Q: What are the target and the starting design, and how do they sit together?

A: The target is a DUF3299 domain-containing protein from Bacteroidales: MKKVFFAIIFICCFCSVKAQKAIAWQALNDVTWKRSYVKALDGYYDVARFGASIEALNNKEILIKGFYVPIDMEGKIFALSKSPSNMCFFCGTGGIETVMEIFVKKGHKELKRVKTDKYIEIKGILRLNRNDPYHLMYMLYDAELVRVIK

The starting design is a 92-residue helical minibinder: QKEDQSPFLALLLGVSQLDYALERLEEKTDDEEELEEIRSYRKQLKELSKAIKKTDNRKLIVEFQFEFQGTDSFEEAIEIFEKMLRILERQQ

In silico complex, binder last:
């Protein structure tokens, strides 16, 4: 009986984890910055250290809400932001963890029609970028629009 | 390889967000002198975005990205972008 009870509790915990695929930006806040030698730049710079809860999301499909913003003025590169475009991420220390680079799934056209600053729900595979200066720290691969909220 | 290389996206995003904030300010501003100043800044941000995409100086761009991330005011951010534009234009 005790072993069956523990198995039931364990199964319920698994169900809760699956129900938590939808994440809020708070799930991405556990980042610390460590001064580290960066060989490509031949110097010491603050490099992101991801907490264990963020590391557990790496390579997982996630569902997240945010503001849709273009990164470039030509509208070719897009990001999801915790804040609308008129509340800049650079107005405080460590703001870049509130932005996610979007790689749209091949053949998915719906995201290209979303206007700047629409609040959307999006899904994709989260990838953590630790040391590539050409990409943001959070990357969402095979991204698809789920819905426009407002 | 260089044609397929994404520019430093955090810096480009900051430029894009600043331009978008200036667009919102432009829509709310009635003073013609302020409107001309806002439009001048937006033109400079467009030129900066082009210069960032064309440069091969990775170290310089990353240094500006770190300086930019440390800003806490609109005026400070503009000064950093003007500095970047002057430096990147000299490398042409």
């Amino acid at each position: 009986m005790k072993k069956v009870f523990f198995a039931i509790i364990f199964i319920c915990c698994f169900c809760s984890v699956k129900a938590q695929k939808a994440i809020a930006w708070q799930a991405l806040n556990d980042v610390t910055w460590k001064r580290s030698y960066v060989k490509a730049l031949d110097g010491y710079y603050d490099v992101a250290r991801f907490g264990a809860s963020i590391e557990a999301l790496n390579n997982k499909e996630i569902l997240i809400k945010g503001f849709y913003v273009p990164i470039d003025m030509e509208g070719k590169i897009f990001a999801l932001s915790k804040s609308p475009s008129n509340m800049c991420f650079f107005c405080g220390t460590g703001g870049i963890e509130t932005v996610m680079e979007i790689f749209v799934k091949k053949g998915h056209k719906e995201l290209k029609r979303v206007k700047t600053d629409k609040y959307i729900e999006i899904k994709g595979i989260l990838r953590l970028n630790r040391n590539d200066p050409y990409h943001l720290m959070y990357m969402l691969y095979d991204a698809e629009l789920v819905r426009v909220i407002k | 390889q260089k044609e397929d290389q994404s520019p430093f996206l955090a810096l480009l995003l900051g430029v894009s967000q600043l331009d978008y904030a200036l667009e919102r300010l432009e829509e709310k501003t009635d003073d013609e002198e302020e409107l001309e100043e806002i439009r001048s800044y937006r033109k400079q941000l467009k030129e900066l975005s082009k210069a960032i995409k064309k440069t091969d100086n990775r170290k310089l761009i990353v240094e500006f990205q770190f300086e930019f991330q440390g800003t806490d005011s609109f005026e400070e951010a503009i000064e950093i972008f003007e500095k970047m534009l002057r430096i990147l234009e000299r490398q042409q």

All structures here are computed, and the effect of each change is inferred from those predictions rather than measured. The binder's first helix lays Leu9 and Leu13 against target Ile71 and its nonpolar neighbours. The second passes target Met73 and Glu74, while the third reaches target Leu41, Tyr45 and Tyr134.

Q: What does Lys53→Arg do in the binder's second helix?

A: It is predicted to leave the complex about as stable as before. Lysine forms a salt bridge with target Glu74, whereas arginine, though also positive, only grazes it. That bridge seems to contribute little here, and the starting design remains the current lead.

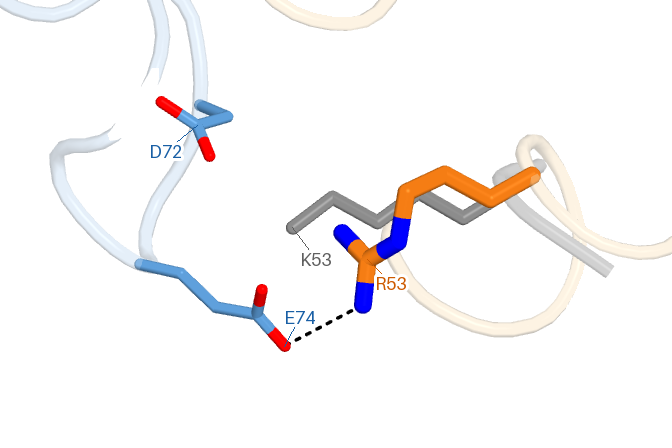
Lys53→Arg near target Asp72 and Glu74, with the old side chain gray, the new one orange and target residues blue. Here and below, any dashes link polar atoms that lie close in one sampled model; a bond that most other predictions lack is treated as absent in the text.

Q: What about Phe8→Arg, Leu12→Ile, Leu13→Met and Gln17→Arg, all in the first helix?

A: This candidate is predicted to destabilize the complex and is dropped. Originally, binder Phe8 rests on target Pro133 and Tyr134, Leu12 brushes Ile71, Leu13 meets Ile71, Phe89 and Val99, and Gln17 lies against Phe89. The altered binder cannot be placed reliably, so its contacts are unknown. Charged arginines may suit this largely nonpolar surface poorly, but no single change can be blamed.

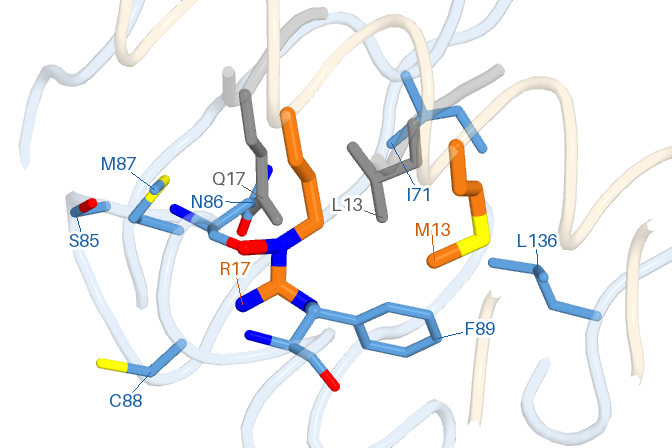
Leu13→Met and Gln17→Arg, with target residues including Ile71, Phe89 and Leu136.

Q: And Glu63→Val in the third helix?

A: Destabilization is predicted, so the current lead stands. The glutamate lies against target Tyr45, while the valine version has no dependable placement. Valine is shorter and less favorable in helices, which might matter, but the contacts cannot settle the cause.

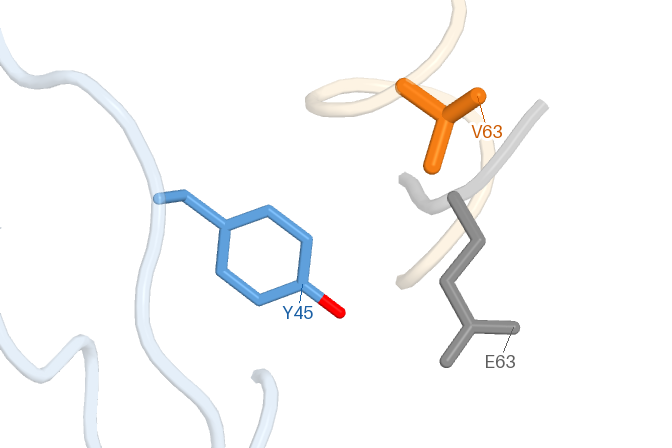
Glu63→Val beside target Tyr45.

Q: What happens with Arg58→Phe, in the same helix?

A: It is predicted to stabilize the complex greatly, and this candidate becomes the current lead. Arginine touches and hydrogen-bonds to target Tyr134. Phenylalanine gives up the bond but contacts target Ala40 and Leu41 as well as Tyr134, suggesting that this patch prefers a nonpolar ring.

The binder also shifts. Its Lys59 and Val62 leave target Leu41, and its Phe66 leaves Tyr45. At its N-terminus, Lys2 settles against target Trp33 and Asp46, and Glu3 pairs with Arg35. Some of the benefit may come from this repositioning.

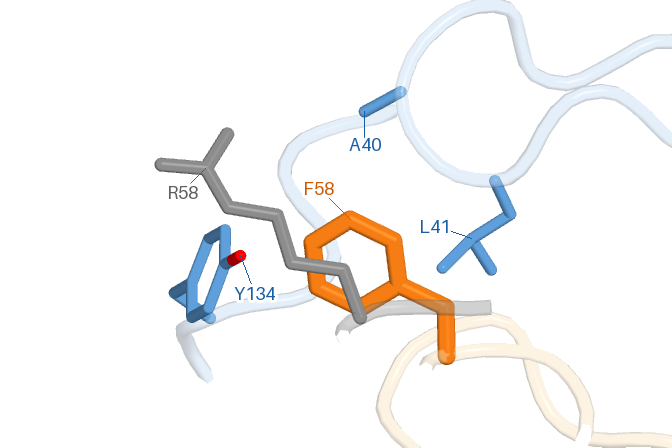
Arg58→Phe with target Ala40, Leu41 and Tyr134.

Q: How does Ser6→Phe fare, in the loop before the first helix?

A: A large stabilization is predicted, making this the current lead. Serine hydrogen-bonds to the backbone of target His135 and touches Leu136. Phenylalanine instead lies against target Asn129, Arg130, Asp132 and Met137, probably covering surface that serine is too small to reach. Binder Gln5 loses its backbone bonds to target Asp46 and Ala48, but binder Asp4 gains contact with Trp33, and Phe58 with Pro133.

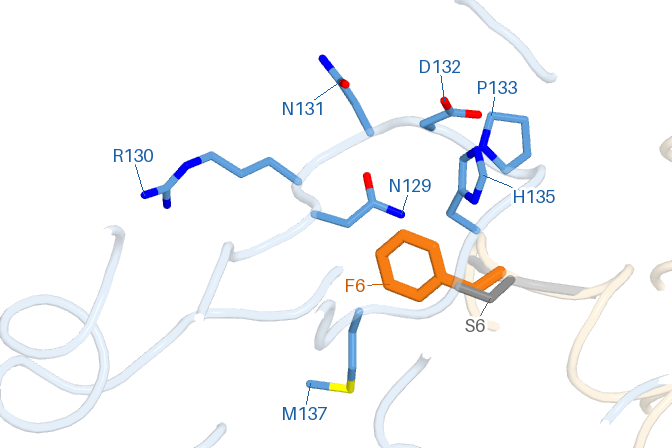
Ser6→Phe beside the target loop containing Asn129, Arg130, Asp132 and Met137.

Q: What comes of combining Glu3→Lys, Ser16→Thr, Ser49→Asn and Phe68→Val?

A: Together they are predicted to stabilize the complex, and all four pass into the current lead. In the first helix, Thr16 keeps serine's hydrogen bonds to the backbone of target Ile71 and Met73 and, with its extra methyl group, nestles along Pro70 through Met73. In the second, Asn49 still touches target Met73 and adds hydrogen bonds to its backbone and to Glu74.

Binder Lys3 loses the salt bridge to target Arg35 but keeps its backbone bonds to Asp46. Binder Val68 only skims target Phe89, where phenylalanine met both Phe89 and Phe90. A closer fit around target Met73 could outweigh those losses, though no change is isolated.

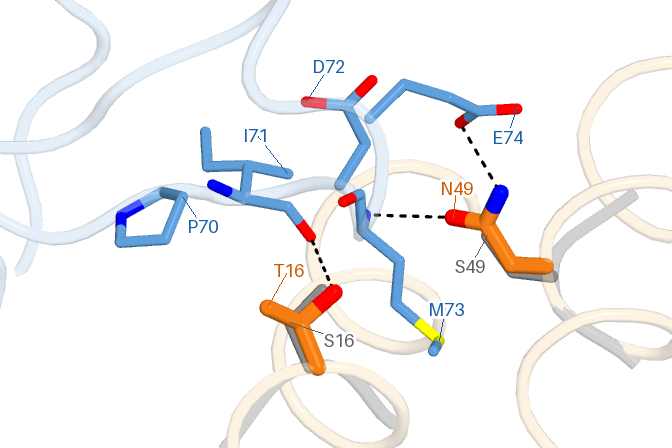
Ser16→Thr and Ser49→Asn along the target stretch from Pro70 to Glu74.

Q: What does Tyr20→Gln do in the first helix?

A: Predicted stability hardly moves, and tyrosine stays. Its ring rests on target Ser85 and Thr116, whereas glutamine makes only glancing contact with those and Pro70. Binder Gln5 also loses a hydrogen bond to the backbone of target Arg130. The ring appears dispensable.

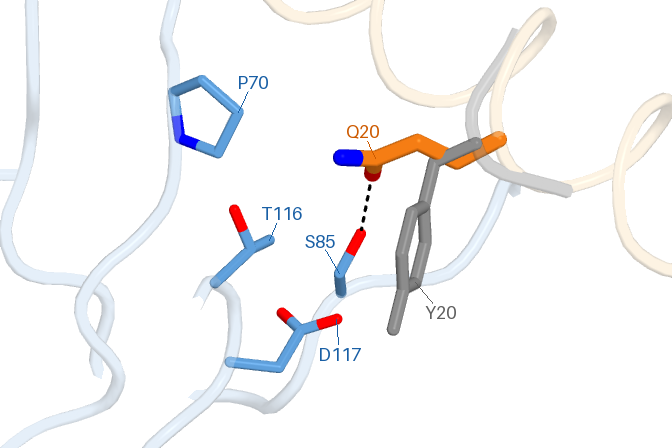
Tyr20→Gln with target Pro70, Ser85, Thr116 and Asp117.

Q: How about Lys3→His, Ala10→Gln, Thr16→Val and Gln65→Leu?

A: The set is predicted to destabilize the complex and is not kept. Binder His3 preserves the backbone bonds to target Asp46, Gln10 reaches Ile96 more fully than alanine, and Leu65 loses glutamine's faint contact with Phe89. Binder Val16 resembles threonine in shape but has no hydroxyl, and the hydrogen bonds to target Ile71 and Met73 disappear. That is a plausible cause, although binder Phe6 also loses target Arg130 and Asp132.

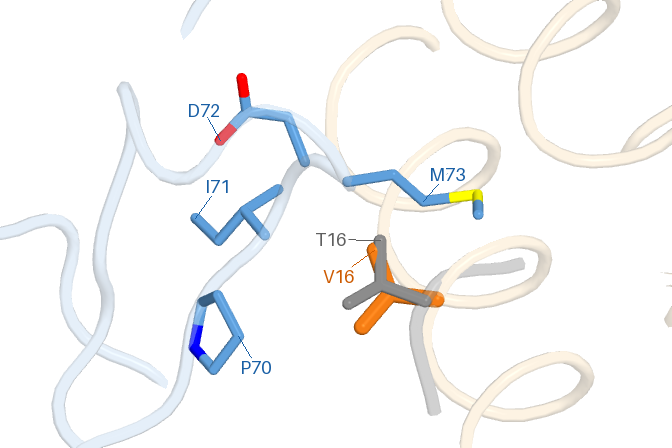
Thr16→Val beside target Pro70, Ile71, Asp72 and Met73.

Q: And Ala10→Glu alone, in the first helix?

A: The complex is predicted to be about equally stable, so alanine is retained. It brushes target Ile96 and Leu136, while the longer glutamate rests on Ile96. Binder Phe6 loses target Asp132 and Leu12 loses Asp72, so gains and losses may cancel.

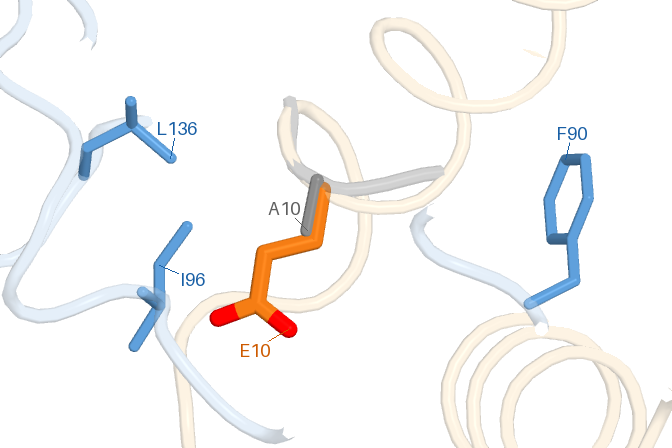
Ala10→Glu with target Phe90, Ile96 and Leu136.

Q: What follows from Lys46→Leu in the second helix?

A: No appreciable change in stability is predicted, and the current lead holds. Both side chains lie against target Met73. Lysine's hydrocarbon stem probably already supplies the nonpolar contact that leucine offers.

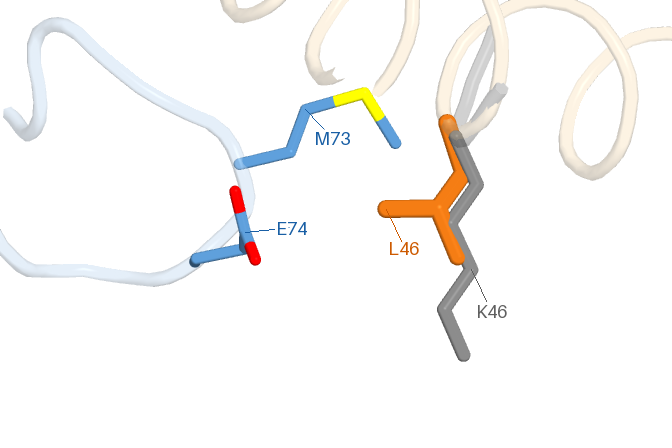
Lys46→Leu near target Met73 and Glu74.

Q: What about Asp72→Lys, in a binder loop?

A: This charge reversal is predicted to be neutral and is not adopted. Neither side chain makes lasting contact with the target, which probably explains the indifference.

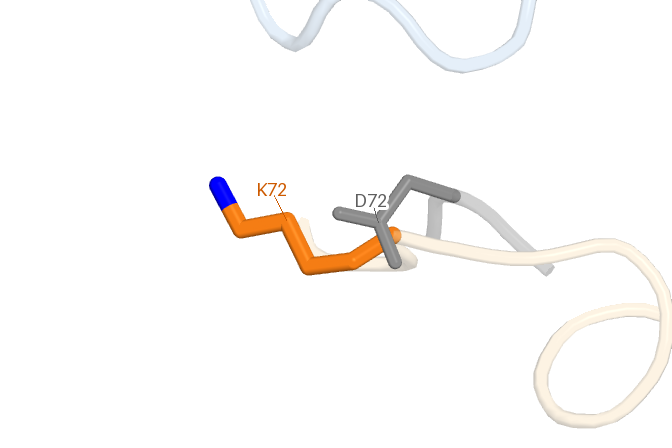
Binder Asp72→Lys, with no target residue close enough to be drawn.

Q: How do Asp19→Met, Leu45→Val, Gln65→Val and Gly70→Ile fare together?

A: They are predicted to destabilize the complex severely and are discarded. Binder Met19 touches target Met73 as aspartate does, but Val45, shorter than leucine, scarcely reaches it. Binder Val65 trades a light touch on target Phe89 for contact with Phe90, and Leu12 loses target Ile71 and Asp72. Binder position 70 has no steady target contact either way, though replacing a loop glycine could strain the fold. Looser packing or strain might be responsible, but the changes cannot be separated.

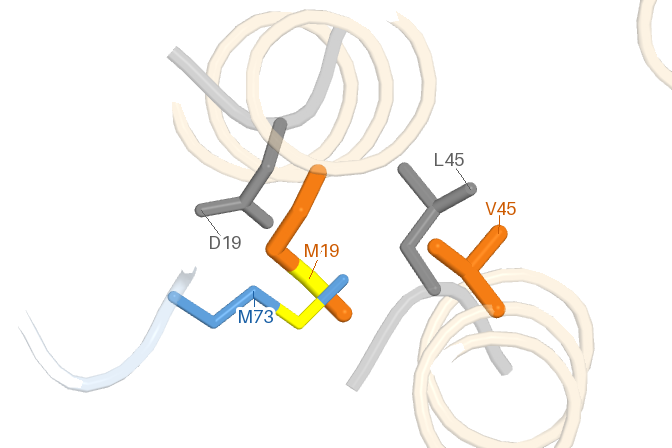
Asp19→Met and Leu45→Val around target Met73.

Q: And Lys2→Tyr, Leu9→Met, Gly14→Phe and Asp56→Gln?

A: The prediction is a sharp destabilization, leaving the current lead in place. Binder Tyr2 loses lysine's contact with target Trp33 and only brushes Asp46. Binder Met9 keeps leucine's partners, Phe14 presses on target Phe90 where glycine barely reaches, and Gln56 loses aspartate's slight contact with Tyr134. Binder Lys3 also loses a hydrogen bond to target Asp46, and Phe6 leaves Arg130 and Asp132. A disturbed N-terminus or crowding by the new ring could each contribute.

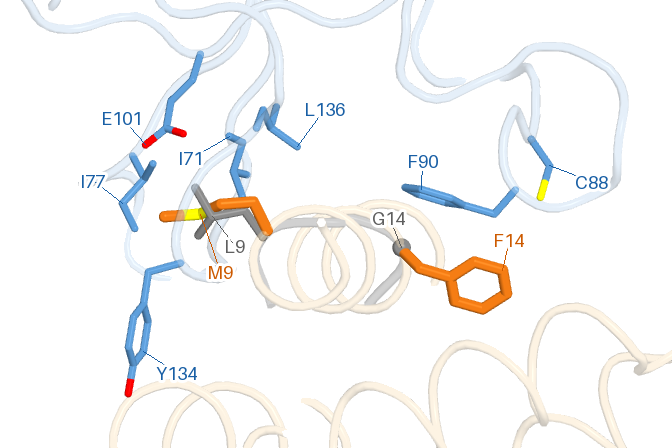
Leu9→Met and Gly14→Phe, with target residues including Ile71, Ile77, Phe90 and Leu136.

Q: What happens with Phe8→Met, Leu13→Phe, Gln17→Asn and Phe58→Asp?

A: This candidate is predicted to destabilize the complex strongly and is set aside. Binder Met8 adds target Pro133 to its contact with Tyr134, Phe13 adds Val69 to Ile71 and Val99, and Asn17, like glutamine, only skims Ser85 and Phe89. Binder Asp58 hydrogen-bonds to target Tyr134 but loses the ring's contacts with Leu41, Tyr45 and Pro133. Arginine made a bond to Tyr134 too, so the result fits a preference for nonpolar packing here, although the other changes may share the blame.

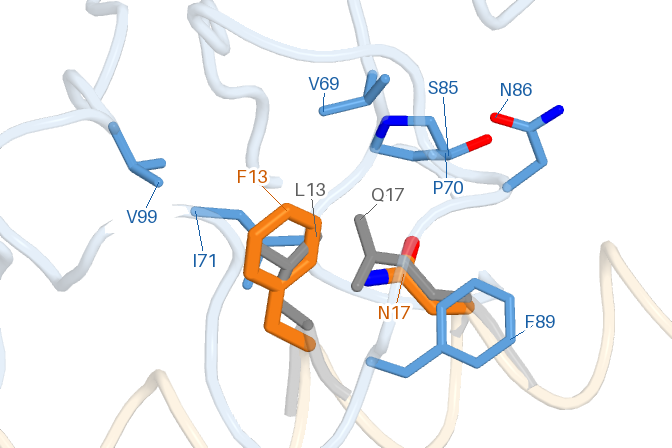
Leu13→Phe and Gln17→Asn, with target residues including Val69, Ile71, Ser85, Phe89 and Val99.

Q: What does Lys59→Val do in the third helix?

A: Stability is predicted to stay much the same, so lysine remains. It hydrogen-bonds to the backbone of target Asp42, whereas valine merely grazes Tyr45. That bond appears to add little.

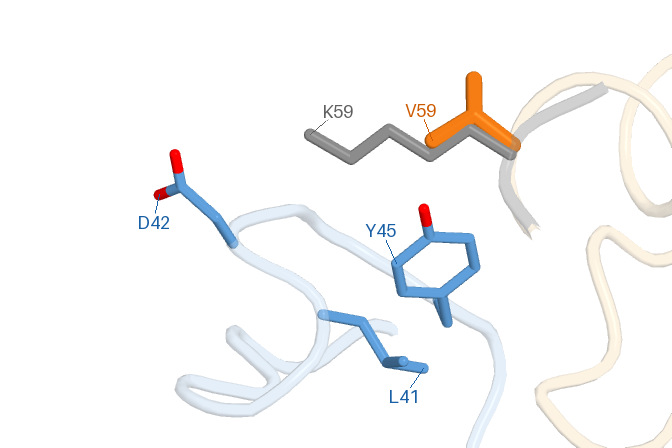
Lys59→Val near target Leu41, Asp42 and Tyr45.

Q: Which design comes out best overall?

A: The current lead, carrying Glu3→Lys, Ser6→Phe, Ser16→Thr, Ser49→Asn, Arg58→Phe and Phe68→Val. It is predicted to form a far more stable complex than the starting design, with a confidently modelled interface.

Its sequence is: QKKDQFPFLALLLGVTQLDYALERLEEKTDDEEELEEIRSYRKQLKELNKAIKKTDNFKLIVEFQFEVQGTDSFEEAIEIFEKMLRILERQQ

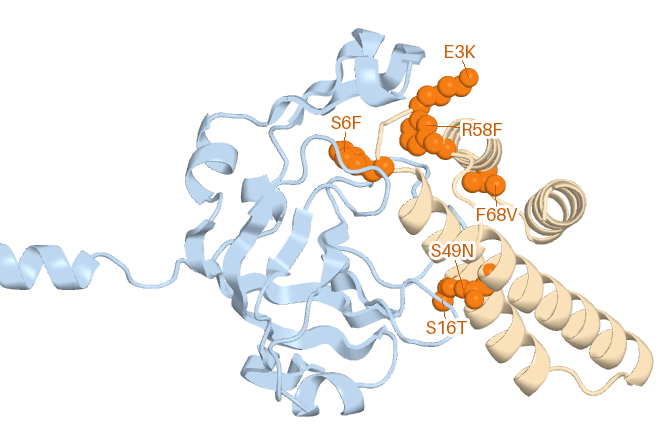
The whole final complex, with the target pale blue, the binder pale orange and side chains that differ from the start as orange spheres.

Q: What does this target want from a binder?

A: The predictions most clearly favor phenylalanine at two binder positions: 58, against target Leu41, Tyr45 and Pro133, and 6, against the loop from Asn129 to Met137. Binder Leu9 and Leu13 provide nonpolar contact around target Ile71, and the N-terminal backbone bonds to target Asp46.

Along target Ile71 to Glu74, the predictions favor small polar side chains that both pack and hydrogen-bond, such as binder Thr16 and Asn49, with Leu45 against Met73. That evidence comes from combined changes and is less certain. Binder positions 10, 20, 46, 53, 59 and 72 each tolerate the substitution tried alone, without a predicted gain.

The predictions argue against a charged residue at binder position 58 and, in the starting design, valine at 63. More tentatively, they discourage removing the hydroxyl at 16, shortening Leu45, adding bulk at 14, or putting arginines on the first helix's contact face.